Designing a minibinder against an Anaerolineae cyclic nucleotide-binding domain

The chemical problem at this site was to cover a largely hydrophobic stretch of helical surface while accommodating the charged and polar side chains around it. The surface belonged to a cyclic nucleotide-binding domain-containing protein from Anaerolineae, and the binder was a 76-residue miniprotein. All structures and binding effects described here came from computation, and none was measured.

Target sequence: MPAAAHSSSERRGEKPMTIISLLKKADILNGLSESQLEKVAGLWREQTCNTDDIIFKENDASSELYLIQDGLVEITLSVPEPGTERSIVTLGKGQIFGEMALVDEGPRSASARCIADGTRLWVAERADFISLCEEDTSIGFTVMKNIAADLSFKLRLINLTRKEPG

Starting binder sequence: DDDDDDDDAYELLEKAIDIAEELLERNPDGDEAGAFKALKLALKFAAKQGNKDPEFAEFAFEVFKFLKEYKAAQSQ

Backbone model:
């Protein structure tokens, strides 16, 4: 049995240290305690992708969110011309995407595409994350407050540009 | 009947939720819907923790103020 792959010499692919350090940097998790971050760390599984792999498409059902361990992901929107997409942003190590799954069970509002070979992602199920938030409502409050703050900042910018003489 | 208790964060939270729901009903598919849904969820979890934390009161007030200002601006 190749259980010896986790040999006595040196640890390889150690999951908890890597993901915890990334979680500490994630904006939506800002304010969580160490013990709360350990609970959140338990939600994730590793996944890899290569250039041009589609992680999810605009209008897909939304059930997962992602944290980039290493590599690059591009977020795109379709434009009126069929088959044409506009790049919105490129995301890298330590950035989360697909987090709207925590807020809205509706379809994905954008597509996510892998744009670097050997990209490594952490993936969490919406249902598992929400269940944790309900078990530890301080986590739920902190995470939703952080998501709301980012979105409300965007709303304030839109509101300021909409204040026409009235 | 207690008609003037302005330091009750729970009352502000309920008013904020009411405004968020109204805004969602007006435009459930709008670009802003995600923000209003996130604010409702944050307020829901805040309510489940109870109103013993000072941060809860500040959050409820800030959300209420933001949503009230947003609703007023949308009427223009």
């Amino acid at each position: 049995m190749p259980a010896a792959a986790h040999s006595s010499s040196e640890r390889r692919g150690e999951k908890p240290m890597t993901i915890i350090s990334l979680l500490k940097k994630a904006d939506i998790l800002n304010g969580l305690s160490e013990s709360q971050l350990e609970k959140v760390a338990g939600l994730w599984r590793e996944q890899t992708c290569n250039t041009d792999d589609i992680i999810f498409k605009e209008n897909d059902a939304s059930s997962e969110l992602y944290l980039i361990q290493d590599g690059l992901v591009e977020i795109t929107l379709s434009v009126p011309e069929p088959g044409t997409e506009r790049s919105i942003v490129t995301l890298g190590k330590g950035q989360i995407f697909g987090e709207m799954a925590l807020v809205d069970e509706g379809p994905r509002s954008a597509s996510a595409r892998c744009i670097a070979d050997g990209t490594r992602l952490w993936v969490a199920e919406r249902a598992d994350f929400i269940s944790l938030c309900e078990e530890d409502t301080s986590i739920g409050f902190t995470v939703m407050k952080n998501i709301a703050a980012d979105l409300s900042f965007k709303l304030r910018l839109i509101n300021l540009t909409r204040k026409e003489p009235g | 009947d207690d008609d003037d208790d302005d330091d009750d964060a729970y009352e502000l939270l309920e008013k904020a939720i009411d405004i968020a729901e109204e805004l969602l009903e007006r435009n459930p598919d709008g670009d802003e819907a995600g923000a209003f849904k996130a604010l409702k969820l944050a307020l829901k979890f805040a309510a489940k923790q109870g109103n013993k934390d000072p941060e809860f009161a500040e959050f409820a007030f800030e959300v209420f103020k933001f949503l009230k200002e947003y609703k007023a601006a949308q009427s223009q």

In the starting model, the binder's second helix lay along the target's Val103, Phe141, Met144, Ala148, Leu151 and Leu155, with the third helix adding contacts beside it. The binder's Glu32, Lys37 and Glu55 formed salt bridges with the target's Arg162, Asp104 and Lys145, respectively. Each trial mutated the running best, initially this design, and was compared with it.

Trial 1 made F66L in the binder's third helix, and the variant was predicted to bind worse. Phe66 had rested against the target's Ser152, Leu155 and Arg156, and leucine reached the same residues. The contacts therefore did not explain the loss, although the smaller side chain may have covered that patch less fully than the aromatic ring. The mutation was dropped.

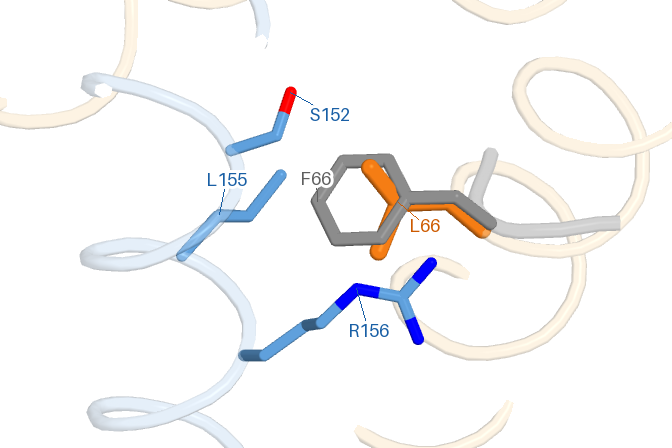
F66L beside the target's Ser152, Leu155 and Arg156, with the old side chain in gray, the new one in orange and target residues in blue. Throughout, dashed lines are the polar contacts of just the one model drawn; the text follows the consensus of the predictions, so the two can differ.

Trial 2 combined E55L and A73L in the third helix, and predicted engagement of the target waned. The binder's Glu55 had paired with the target's Lys145, whereas Leu55 found no lasting partner. At position 73, leucine turned alanine's glancing contact with the target's Asn159 into a fuller one. Trading a charge pair for a nonpolar contact with a polar residue may have been unfavorable, but the two effects could not be separated here. Neither mutation was kept.

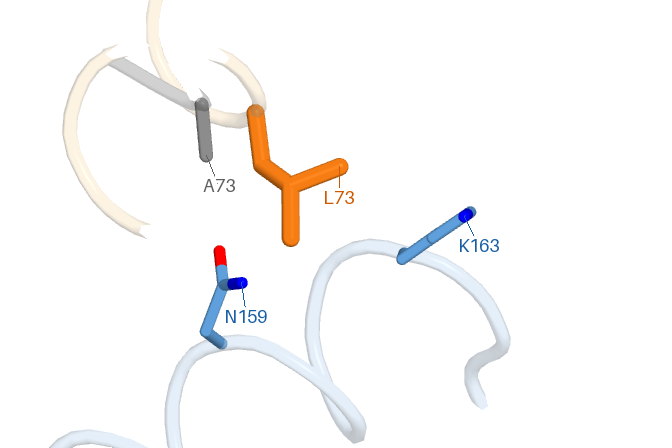
A73L with the target's Asn159 and Lys163.

Trial 3 introduced E55W and F66N, and binding was likely to be far poorer. The variant could not be placed reliably on the target, so its new contacts were unknown. Tryptophan removed the charge that had met the target's Lys145, while asparagine put a small polar amide where the binder's Phe66 had covered the target's Leu155. Either or both could have been responsible, and the starting design stayed in place.

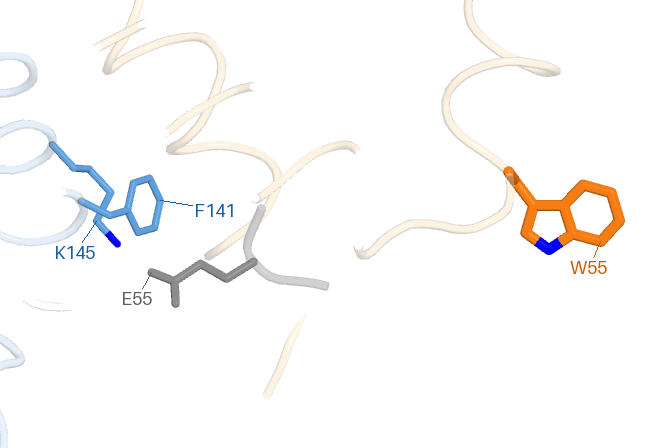
E55W near the target's Phe141 and Lys145, with the variant laid onto the earlier design's pose.

Trial 4 paired A42L with Y70M, and predicted binding moved sharply downward. The binder's Ala42, in the middle of the second helix, had sat against the target's Met144, and Tyr70 in the third helix had touched the target's Leu155. No dependable arrangement of the complex emerged. Leucine may have been too large for the space alanine occupied, though losing the tyrosine ring could also have mattered. Both mutations were discarded.

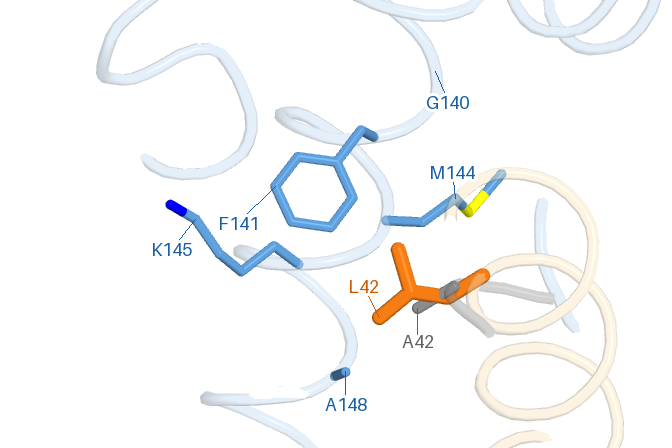
A42L among the target's Gly140, Phe141, Met144, Lys145 and Ala148.

Trial 5 made E55L alone, and the modelled complex weakened. This time the binder's Leu55 lay against the target's Phe141, but that hydrophobic contact apparently did not make up for the salt bridge to Lys145. The result showed that E55L could produce a predicted loss without A73L, and Glu55 was retained.

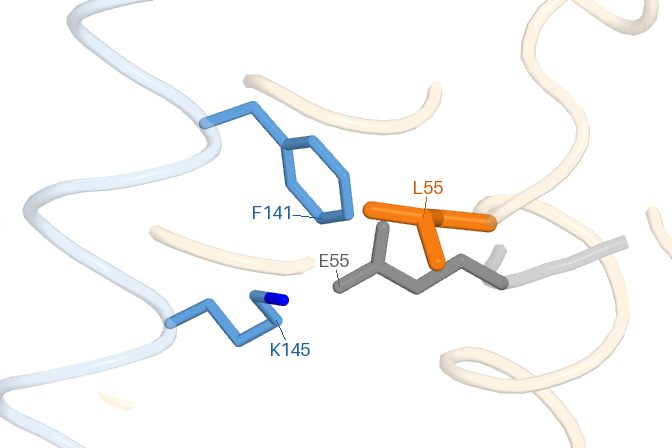
E55L with the target's Phe141 and Lys145.

Trial 6 placed K37R and A46Q in the second helix of the running best, leaving predicted binding about where it was. Arginine preserved the salt bridge that Lys37 had made with the target's Asp104 and also touched Val103. Gln46 met the target's Phe141, as alanine had. Elsewhere, the binder's Gln49 lost its hydrogen bond to the backbone of the target's Ser138. Both mutations seemed tolerable, although opposing effects could have cancelled, and neither was carried forward.

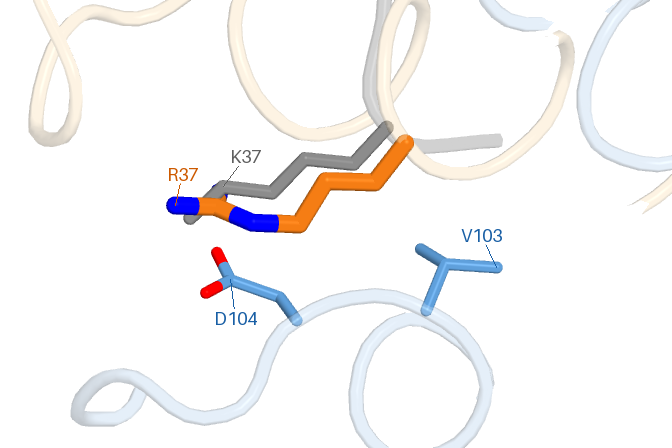
K37R beside the target's Val103 and Asp104.

Trial 7 made A42K, and the variant was predicted to bind far worse. Where the binder's Ala42 had fitted against the target's Met144, there was now a long, charged side chain, and the model no longer settled on a credible binding mode. This single mutation showed that position 42 was sensitive in its own right. Crowding would account for both this result and the earlier leucine variant, with burial of a charge a possible further cost for lysine. Ala42 stayed.

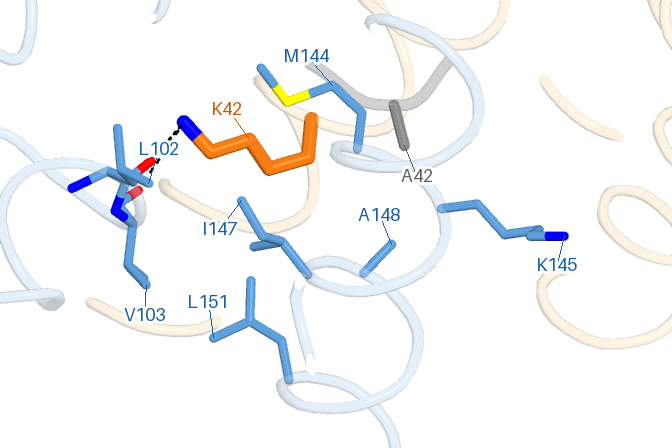
A42K among the target's Leu102, Val103, Met144, Lys145, Ile147, Ala148 and Leu151.

Trial 8 introduced E55P, and computed engagement of the target declined. Proline made no persistent contact in place of the salt bridge to the target's Lys145, and the binder's Gln49 lost its hydrogen bond to the Ser138 backbone. Proline can disturb a helix, but the simplest explanation covering leucine, tryptophan and proline at position 55 was the missing negative charge. The mutation was set aside.

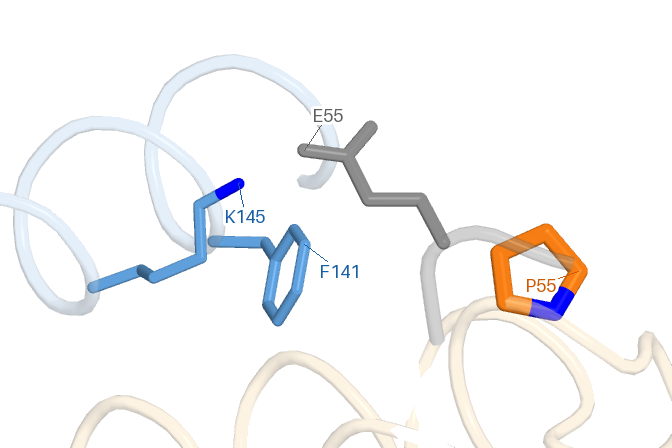
E55P near the target's Phe141 and Lys145.

Trial 9 combined K37R with F59Y, and binding was expected to be much poorer. The binder's Lys37 had paired with the target's Asp104, and Phe59 in the third helix had leaned on the target's Phe141 and Lys145. The variant's position on the target was too uncertain to yield contacts. Since arginine had appeared harmless in trial 6, suspicion fell on the tyrosine hydroxyl, which may have been hard to accommodate in a nonpolar contact. F59Y was not isolated, however, and neither mutation was kept.

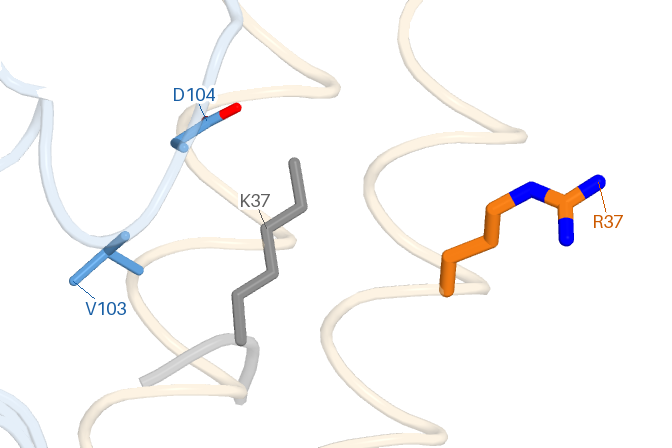
K37R near the target's Val103 and Asp104, with the variant laid onto the earlier design's pose.

Trial 10 made E32F in the second helix, and the predicted direction of binding was downward. Glu32 had lain against the target's Leu155 and formed a salt bridge with Arg162. Phenylalanine only grazed Leu155, could not form the bridge, and came with a shift in the binder's position. A nearby leucine was evidently not enough to give an aromatic ring a good seat, so Glu32 remained.

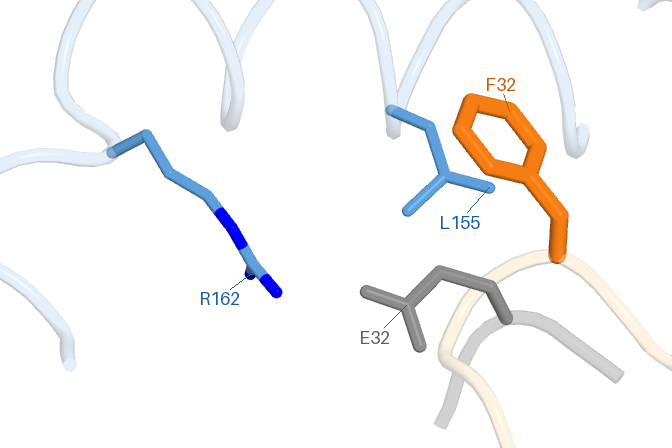
E32F with the target's Leu155 and Arg162.

Trial 11 made N51D in the loop between the second and third helices, and the modelled complex strengthened. Neither asparagine nor aspartate was in steady contact with the target, so the contacts offered no explanation, though an effect on the loop's shape or local charge was conceivable. The salt bridge between the binder's Glu32 and the target's Arg162 disappeared, suggesting that it was dispensable and that its loss was not the whole story for E32F. The N51D variant became the running best.

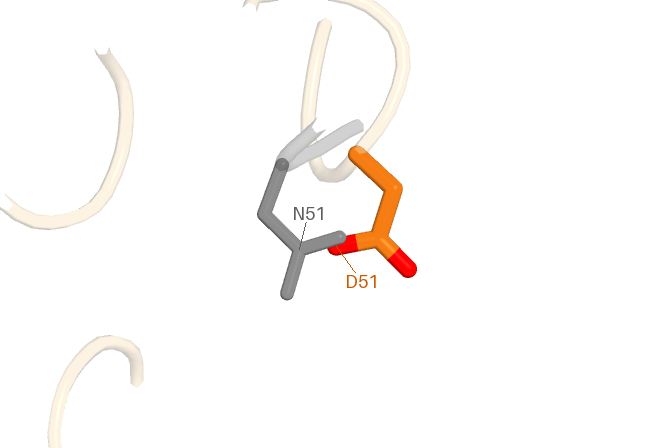
N51D, with no target residue close enough to be drawn.

Trial 12 placed Q49A in the new running best, and it shifted predicted binding very unfavorably. At the end of the second helix, Gln49 had contacted the target's Thr137 and Ser138 and, in this design, hydrogen-bonded to Thr137. With alanine there, no trustworthy complex was obtained. Glutamine's reach and polar amide probably suited this hydroxyl-bearing patch in a way a methyl group could not. Gln49 was retained.

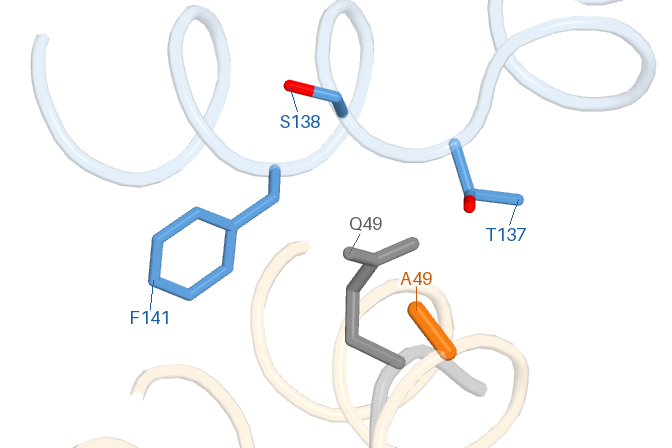
Q49A with the target's Thr137, Ser138 and Phe141.

Trial 13 combined A35L and A46G in the second helix, and the variant was predicted to bind better. Ala35 had touched only the target's Leu151, whereas leucine spread across Ala148, Leu151, Ser152 and Leu155. Glycine at position 46 largely gave up alanine's contact with the target's Phe141, and the binder's Phe56 now met that ring while Asp53 left it. The binder's Gln49 lost its hydrogen bond to Thr137, and its Phe66 lost contact with Ser152. Fuller hydrophobic coverage by Leu35 was a plausible source of the gain, but the rearrangement around Phe141 could also have contributed. Both mutations entered the running best.

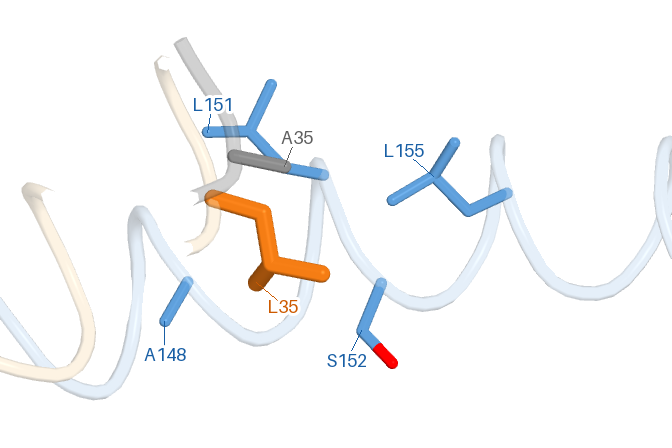
A35L with the target's Ala148, Leu151, Ser152 and Leu155.

Trial 14 made K37H, and predicted engagement of the target was essentially unchanged. Histidine kept the contacts that the binder's Lys37 had made with the target's Val103 and Asp104, but not the salt bridge to Asp104. Together with the arginine variant of trial 6, this suggested that covering these residues mattered more than pairing charges. Lys37 stayed in the running best.

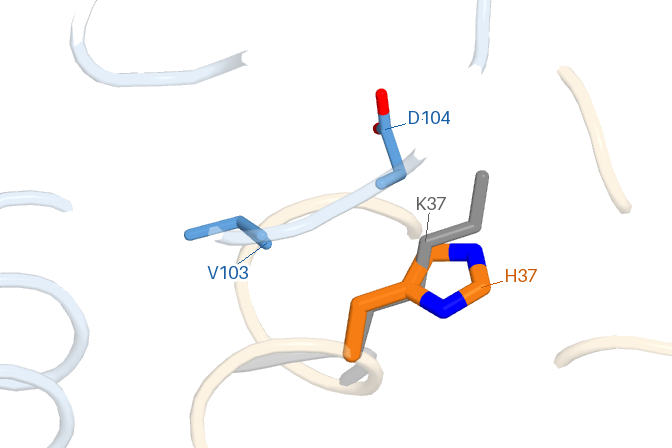
K37H beside the target's Val103 and Asp104.

Trial 15 introduced L35A and A42F, and binding was likely to be far poorer. The first mutation removed the leucine that had spanned the target's surface from Ala148 to Leu155, and the second put a large ring where the binder's Ala42 had met the target's Met144. The binder could no longer be positioned with confidence. Earlier designs had formed a modelled complex with Ala35, so crowding at position 42 was the likelier cause, though both mutations may have contributed. Neither was adopted.

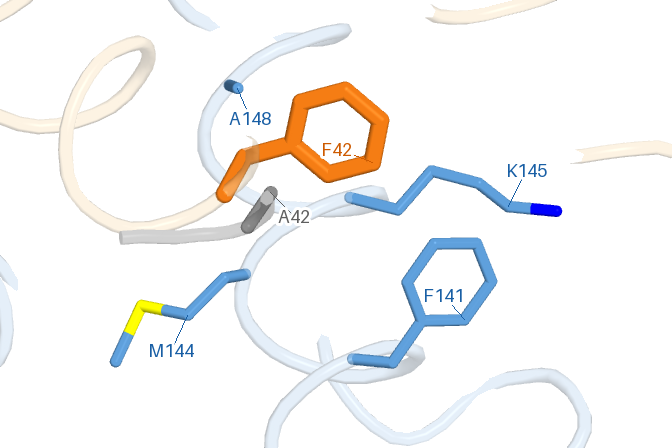
A42F among the target's Phe141, Met144, Lys145 and Ala148.

Trial 16 made F56I in the third helix, and the computed complex strengthened. Isoleucine contacted the target's Phe141, as phenylalanine had, while the binder's Gln49 lost its hydrogen bond to the Ser138 backbone. These contacts did not account for the gain, though the more compact side chain may have fitted better against the target's ring. F56I was carried forward.

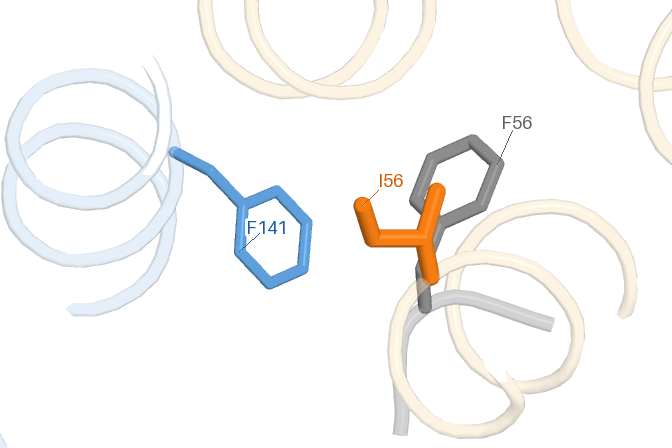
F56I with the target's Phe141.

The trial 16 design was the best overall. It carried A35L, A46G, N51D and F56I, had a confidently modelled interface, and was predicted to bind far better than the starting design.

Final binder sequence: DDDDDDDDAYELLEKAIDIAEELLERNPDGDEAGLFKALKLALKFGAKQGDKDPEIAEFAFEVFKFLKEYKAAQSQ

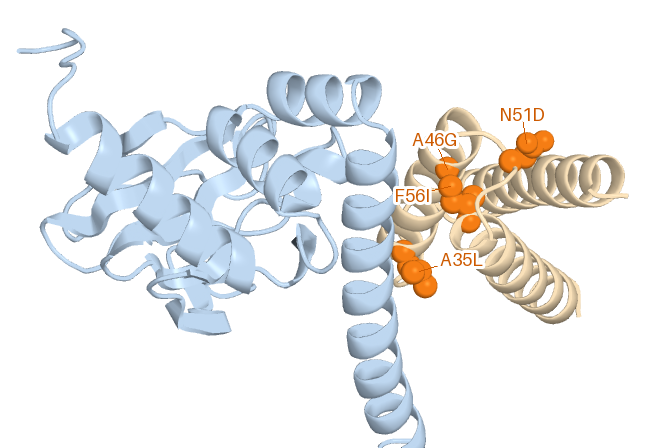
The whole final complex, with the target in pale blue, the binder in pale orange and side chains that differ from the start as orange spheres.

The predictions favored a binder whose second helix laid closely fitted nonpolar side chains along the target. The binder's Ala38, Leu39, Leu41 and Phe45, none of which was varied, covered the target's Val103, Met144, Ala148 and the patch from Cys133 to Phe141. Leucine at position 35, adopted together with Gly46, filled out the surface around the target's Leu151 and Leu155. Position 42, facing the target's Met144, appeared to need a small residue, since every variant with a larger one fared far worse in the models. From the third helix, Ile56 and Phe59 met the target's Phe141, and a tyrosine at position 59 remained suspect.

Among the binder's polar residues, the predictions favored Glu55 opposite the target's Lys145, Gln49 against Thr137 and Ser138, and, for unclear reasons, Asp51 in the loop. Position 37 appeared flexible, accepting lysine, arginine or histidine beside the target's Asp104. The changes to avoid were bulk or charge at position 42, removal of the acid at 55, truncation of Gln49, phenylalanine at 32 and, at least in the starting design, leucine in place of Phe66.